# Nanobody side chains against the PKHD-type hydroxylase Neut_0373

The target is the Fe2OG dioxygenase domain of PKHD-type hydroxylase Neut_0373 from *Nitrosomonas eutropha*.

Target sequence: KIMPPFFNRYSGKTNHYGFHVDNAMRMLPDGVGYVRADVSATLFLSNPQTYDGGELVINDTFGQQSVKLQAGSMVIYPSSSVHQVTPVTHGERIACFMFIQS

Starting nanobody, numbered sequentially along the chain: QVQLQESGGGLVQAGGSLRLSCAASGSSISDSIVTWYRQAPGKQREWVATMDPGGHTGYASSVEGRFTLSRDNAKNTVYLQMNSLKPEDTAVYYCNLLRGLRMYWGQGTQVTVSS

No assay stands behind this post: the structures and all effects on binding are a model's predictions.

## Leu98, Ile33 and Leu101: greasy side chains in CDR3 and CDR1

The first mutation is L98F, in CDR3 of the starting design, which serves as the first parent. Leu98 lies against the target's Met74 and Met98, a fully hydrophobic contact. Predicted binding is far weaker with Phe, and the parent stays. The model finds no dependable placement for the mutant, so there are no new contacts to read. Phe is also hydrophobic, so the likelier problem is its larger, rigid ring.

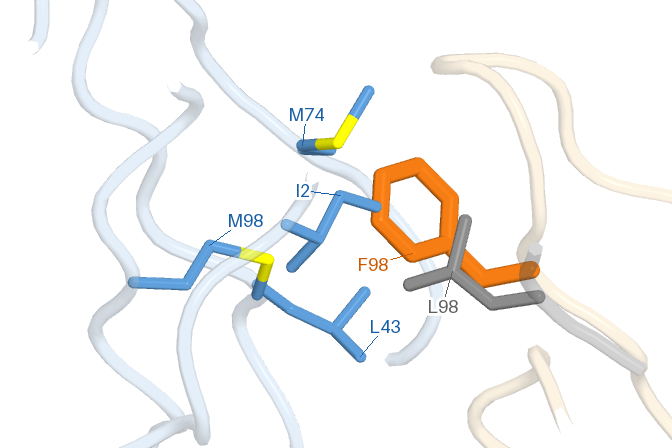
L98F in close-up, with the old side chain gray, the new one orange and target residues Ile2, Leu43, Met74 and Met98 blue. Only one of the repeated predictions is pictured each time, with dashes for its possible hydrogen bonds; some don't hold up in repeat predictions, and the text doesn't count them.

Next comes I33T in CDR1. In the parent, Ile33 rests on the target's Pro5 and Met98. This mutant ranks far worse and is dropped. Again the model settles on no reliable pose. Thr is smaller and more polar than Ile, which probably suits this hydrophobic contact poorly.

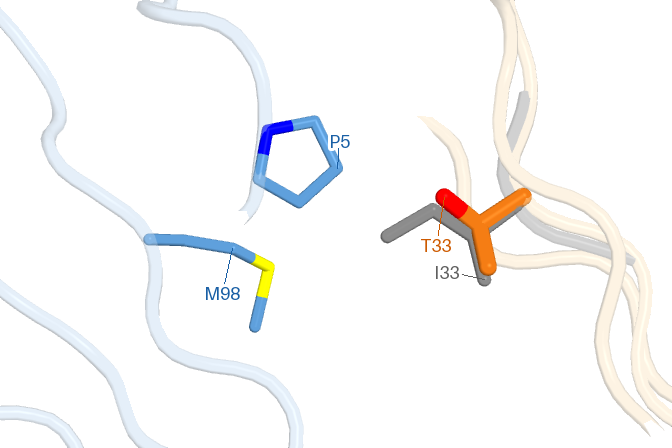
I33T laid onto the parent's pose, near target residues Pro5 and Met98.

L101Y returns to CDR3, where Leu101 touches the target's Met74, Ile76 and Ile100. The mutation is expected to hurt binding, so Leu101 is kept. Tyr101 still reaches Ile76 and Ile100 but no longer Met74. Its bulkier, partly polar side chain may be a poorer match for this all-hydrophobic group.

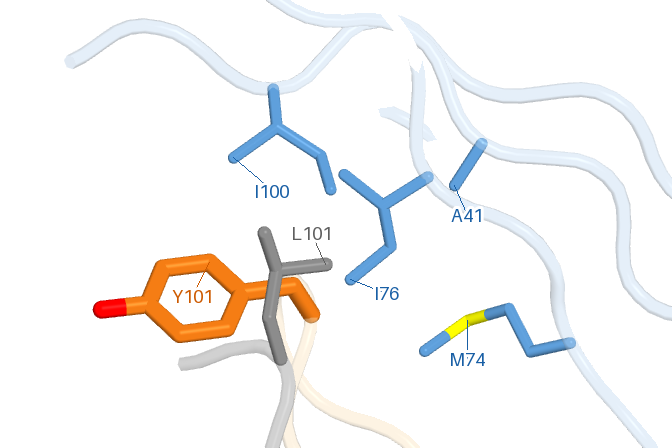
L101Y beside target residues Ala41, Met74, Ile76 and Ile100.

## Thr50, Tyr59 and Gly58: CDR2, with a return to Ile33

T50V swaps a small polar residue in CDR2 for a hydrophobic one of nearly the same size. Thr50 sits against the target's Phe7. The mutant ranks worse than the parent, which is retained. Yet Val50 keeps Phe7 and adds the target's Leu45, so the contacts don't explain the loss. Extra contact is not always extra predicted affinity.

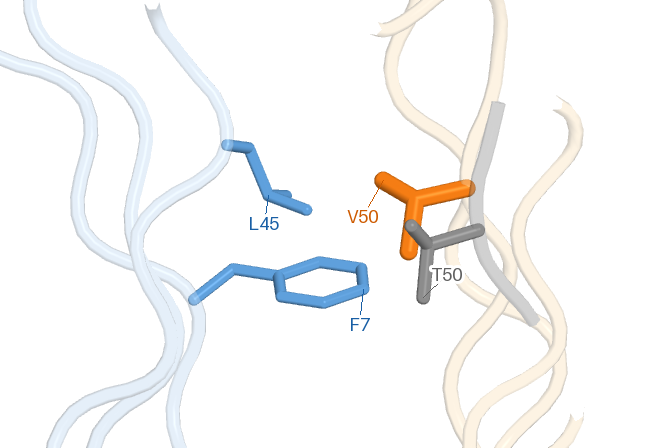
T50V beside target residues Phe7 and Leu45.

Y59F removes the hydroxyl from Tyr59, a CDR2 residue whose backbone hydrogen-bonds to the target's Arg9. Predicted binding is about the same, and the parent is unchanged. Phe59 makes the same backbone bond. Since the backbone does the work, losing the hydroxyl plausibly costs little.

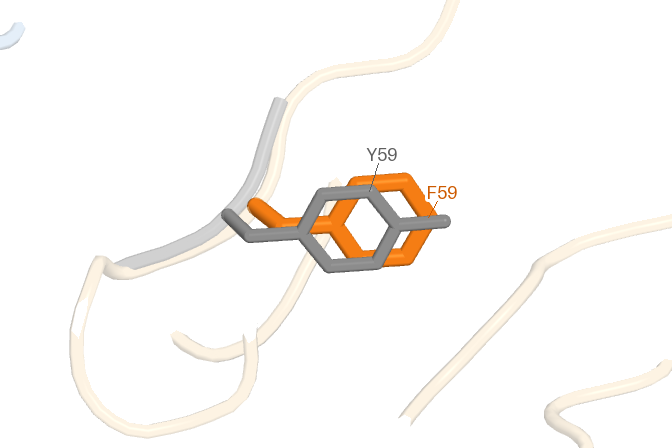
Y59F, with no target residue close enough to the side chain to be drawn.

I33V trims the CDR1 side chain that meets Pro5 and Met98, while keeping it hydrophobic. The model expects this to hurt, and Ile33 remains. Val33 still touches Pro5 but loses Met98. Val is smaller than Ile, so it probably fills this spot less fully; hydrophobicity alone isn't enough here.

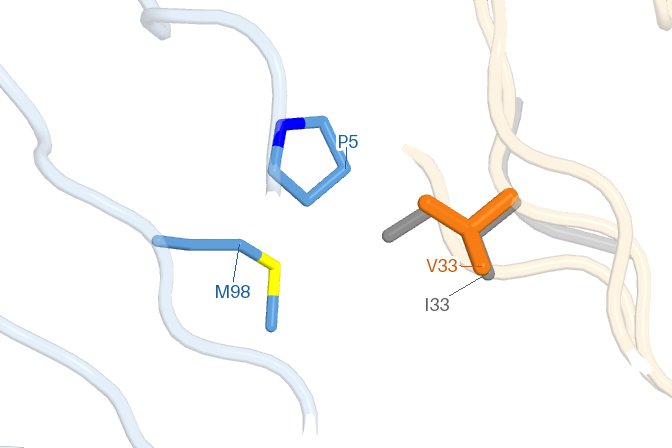
I33V beside target residues Pro5 and Met98.

G58H gives a side chain to a CDR2 position that has none and makes no steady contact with the target. The mutant ranks better than its parent, so His58 is carried forward into the new parent. His58 now lies against the target's Phe7. An aromatic ring meeting another aromatic ring is a likely source of the gain.

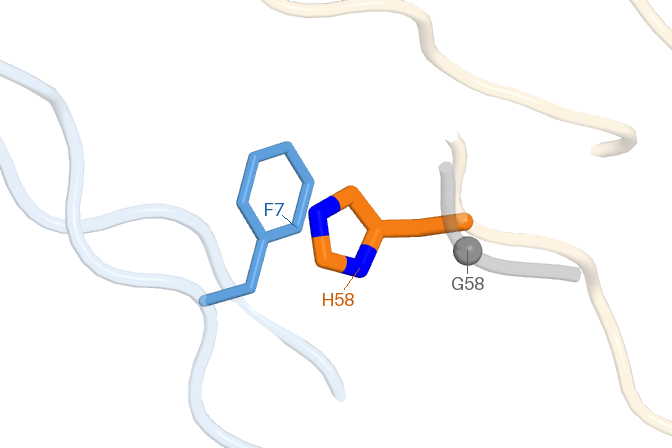
G58H beside target residue Phe7.

T50Y tests a large aromatic residue at Thr50, which in the parent contacts Phe7. Predicted binding is far weaker, and the mutation is not kept. The model can't place this mutant with confidence. Tyr is much bigger than Thr, so crowding is a reasonable guess, though size cannot account for the milder loss with the similarly sized Val.

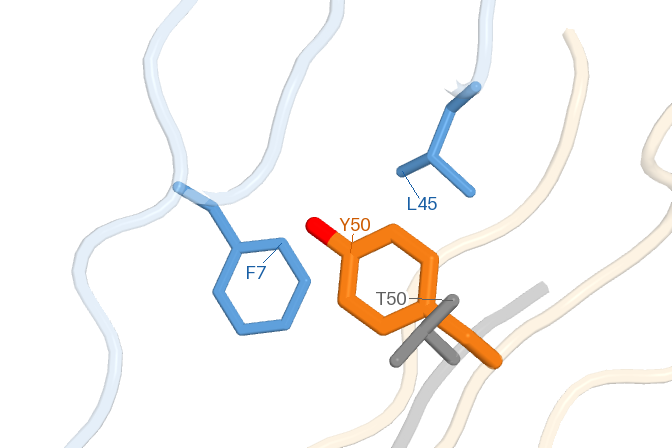
T50Y beside target residues Phe7 and Leu45.

## Met103, Arg99 and the edges of the interface

M103Q changes a CDR3 residue that only grazes the target's Leu43, Gly72 and Met74. The mutant ranks level with its parent, which stays in place. Gln103 forms a side-chain hydrogen bond to the backbone of Gly72, and the binder's Leu101 regains contact with Met74. A polar bond may simply be replacing light hydrophobic contact, with little net change.

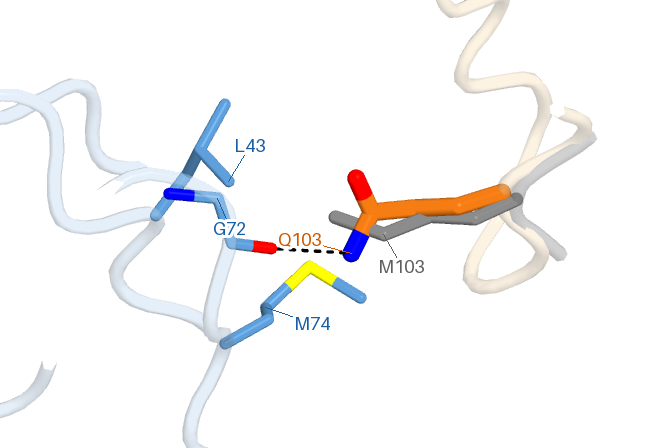
M103Q beside target residues Leu43, Gly72 and Met74.

Y59Q puts a polar, non-aromatic side chain where Tyr59 bonds to Arg9 through its backbone. No meaningful change is predicted, and Tyr59 stays. The backbone bond is intact in the mutant. As with Phe, the side chain seems to matter little.

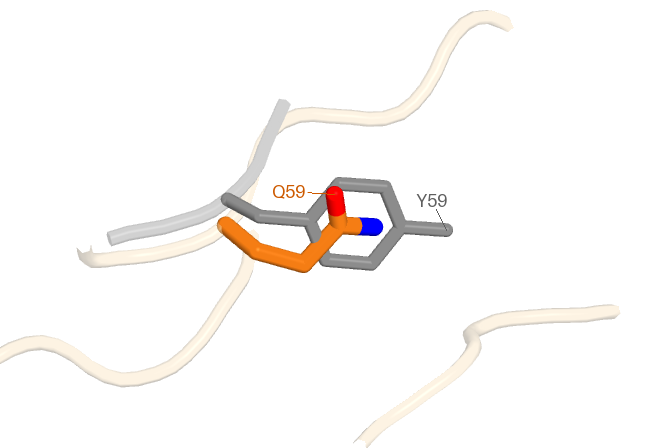
Y59Q, with no target residue near enough to be drawn.

R99Q removes a positive charge from CDR3, at a residue with no steady target contact. The mutant is expected to bind about as well as the parent, and Arg99 is kept. Gln99 makes no steady contact either. A side chain that stands clear of the target has little to lose, which fits the result.

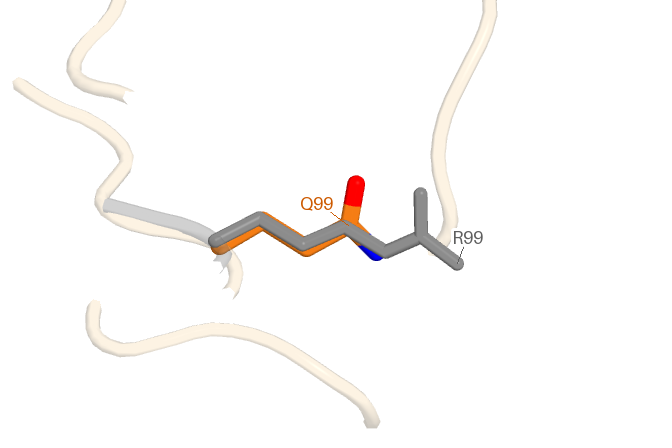
R99Q, with no target residue near enough to be drawn.

## Ile33 and Leu98 again: size in the hydrophobic contact

I33Y goes larger at the CDR1 position that touches Pro5 and Met98. It ranks worse, so the parent continues with Ile33. Tyr33 keeps both contacts, but elsewhere the binder's Tyr37 loses Leu45 and its Pro53 loses Pro5. The bigger side chain may be disturbing its surroundings.

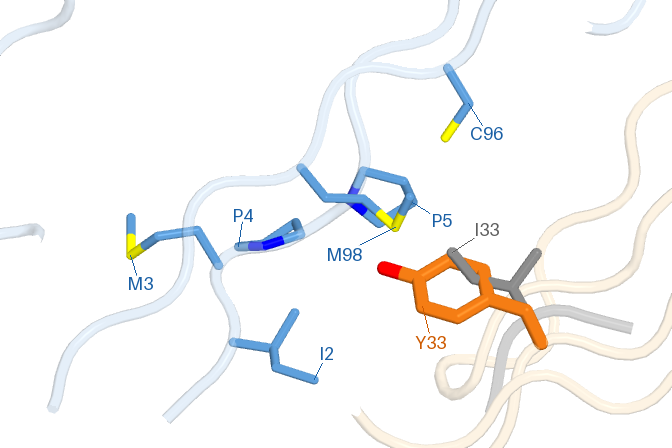
I33Y beside target residues Ile2, Met3, Pro4, Pro5, Cys96 and Met98.

L98A cuts back the CDR3 side chain that sits on Met74 and Met98. Predicted binding is weaker, and Leu98 is retained. Ala98 only brushes Met74. The binder's Met103 and Trp105 pick up contacts with Met74 and Gly72, but these don't make up the difference. Ala is probably too small to replace the hydrophobic surface of Leu.

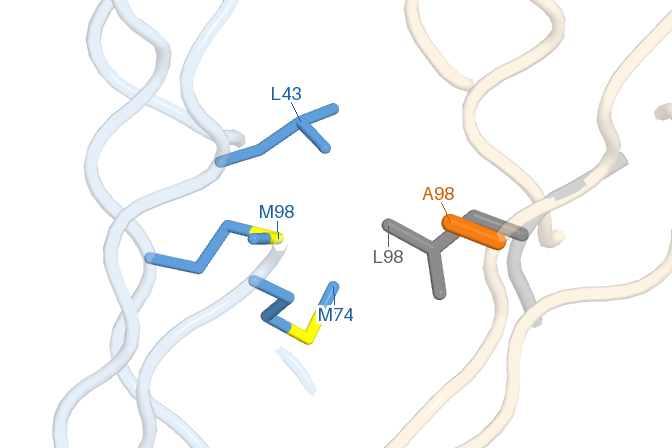
L98A beside target residues Leu43, Met74 and Met98.

Y59D brings a negative charge to the position whose backbone bonds to the target's Arg9. The ranking hardly moves, and the mutation is not adopted. Asp59 keeps the backbone bond, with no side-chain contact added. Opposite charges attract in principle, but being near Arg9 evidently isn't enough to raise the prediction.

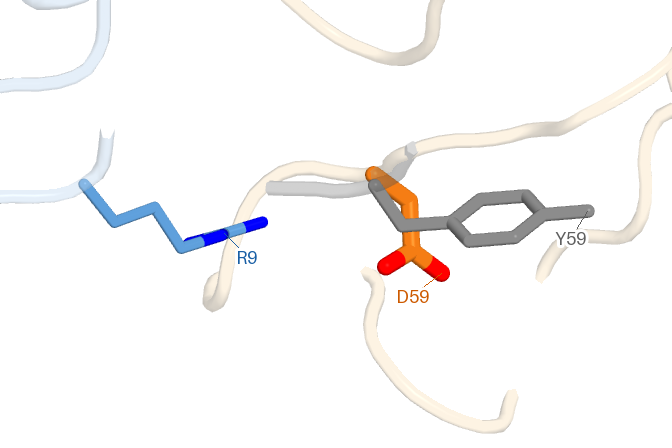
Y59D beside target residue Arg9.

L101I exchanges one hydrophobic side chain for another of equal size but different branching. In this parent Leu101 rests on Ile76 and Ile100. The two versions come out about even, and Leu101 stays. Ile101 holds Ile76 but loses steady contact with Ile100. Similar size and greasiness probably explain why the swap is tolerated.

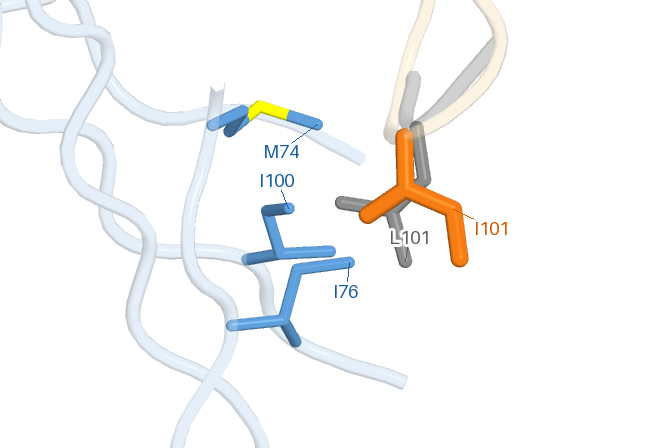
L101I beside target residues Met74, Ile76 and Ile100.

## Gly100 and Asp52: either side of the hydrophobic contact

G100R adds a long, positively charged side chain to a CDR3 glycine that lightly touches the target's Ile2. Predicted binding is stronger, and Arg100 joins His58 in the new parent. Arg100 itself still touches Ile2 only lightly, while the binder's Leu101 regains Met74. That regained contact may help, but the contacts don't fully explain the gain.

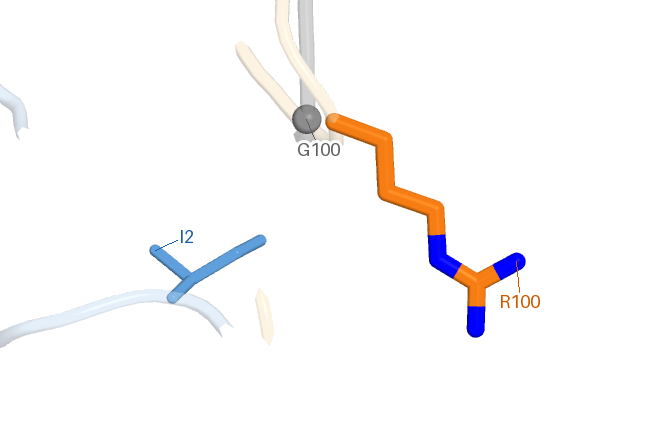
G100R beside target residue Ile2.

D52L replaces a negatively charged CDR2 residue with a hydrophobic one. Asp52 lightly touches the target's Pro5 and Phe7. The mutant ranks better, and Leu52 is carried forward with His58 and Arg100. Leu52 also has only light contact, now with Pro5, Phe7 and Cys96. Around it, Trp47 gains Phe7 and Leu98 gains Leu43, while Thr50 loses Phe7. Removing a charge from hydrophobic surroundings is a plausible reason for the improvement.

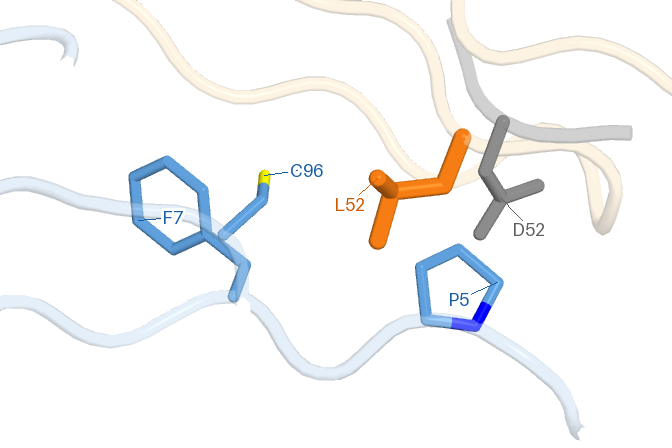
D52L beside target residues Pro5, Phe7 and Cys96.

## Tyr59 once more: the backbone bond to Arg9

Y59L tries a hydrophobic, non-aromatic side chain in the updated parent, where Tyr59 still bonds to Arg9 through its backbone. Predicted binding is essentially unchanged, and Tyr59 is kept. Leu59 preserves that bond, and the binder's Gln44 gains a hydrogen bond to the target's Asn47. The extra bond brings no visible benefit in the ranking.

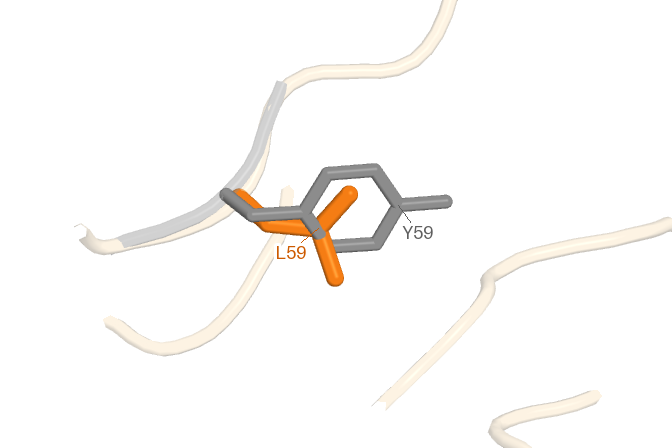
Y59L, with no target residue near enough to be drawn.

Y59F is repeated, now in the presence of His58, Arg100 and Leu52. Tyr59 has the same backbone bond to Arg9 as before. The mutant again ranks about the same, and the parent stands. Phe59 keeps the bond, so the hydroxyl looks dispensable in this background too.

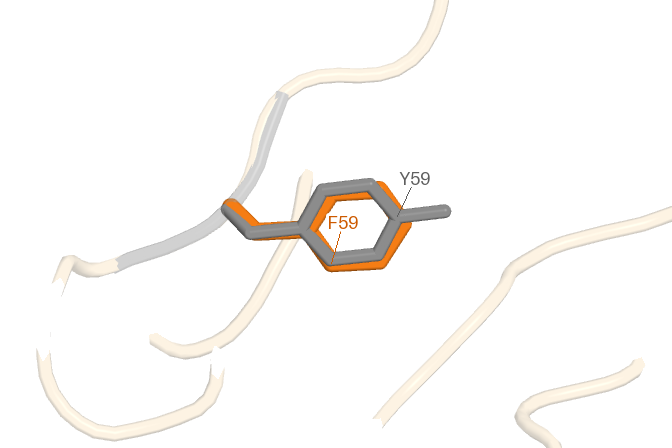
Y59F in the updated parent, with no target residue near enough to be drawn.

## The final interface

The best design overall carries G58H/G100R/D52L and is predicted to bind far better than the starting nanobody. The model is confident in its pose.

Final nanobody: QVQLQESGGGLVQAGGSLRLSCAASGSSISDSIVTWYRQAPGKQREWVATMLPGGHTHYASSVEGRFTLSRDNAKNTVYLQMNSLKPEDTAVYYCNLLRRLRMYWGQGTQVTVSS

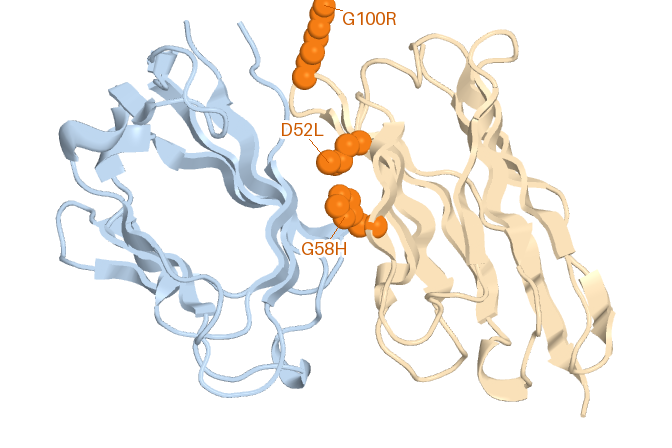
The whole final complex, with the target pale blue, the nanobody pale orange and the three changed side chains as orange spheres.

## What this target wants from a binder

The predictions favor a hydrophobic center of well-fitted side chains. Ile33 meets Pro5 and Met98, and Thr, Val and Tyr all rank worse there. Leu98 covers Leu43, Met74 and Met98 in the final design; Ala appears too small and Phe too large. At 101, Leu and Ile rank alike, while Tyr ranks worse, so a medium-sized aliphatic residue looks suitable.

Around Phe7, the predictions favor His at 58 and Leu rather than Asp at 52. Thr50 is best left alone: Val and Tyr both rank worse, and no single reason covers both. Arg at 100 is also favored over Gly, though why is less clear.

Position 59 accepts Phe, Gln, Asp or Leu without a clear change, consistent with its backbone making the bond to Arg9. The single swaps at 99 and 103 are neutral too. What to avoid is polarity or a poor fit at Ile33, a change of size at Leu98, and the assumption that every added contact improves predicted binding.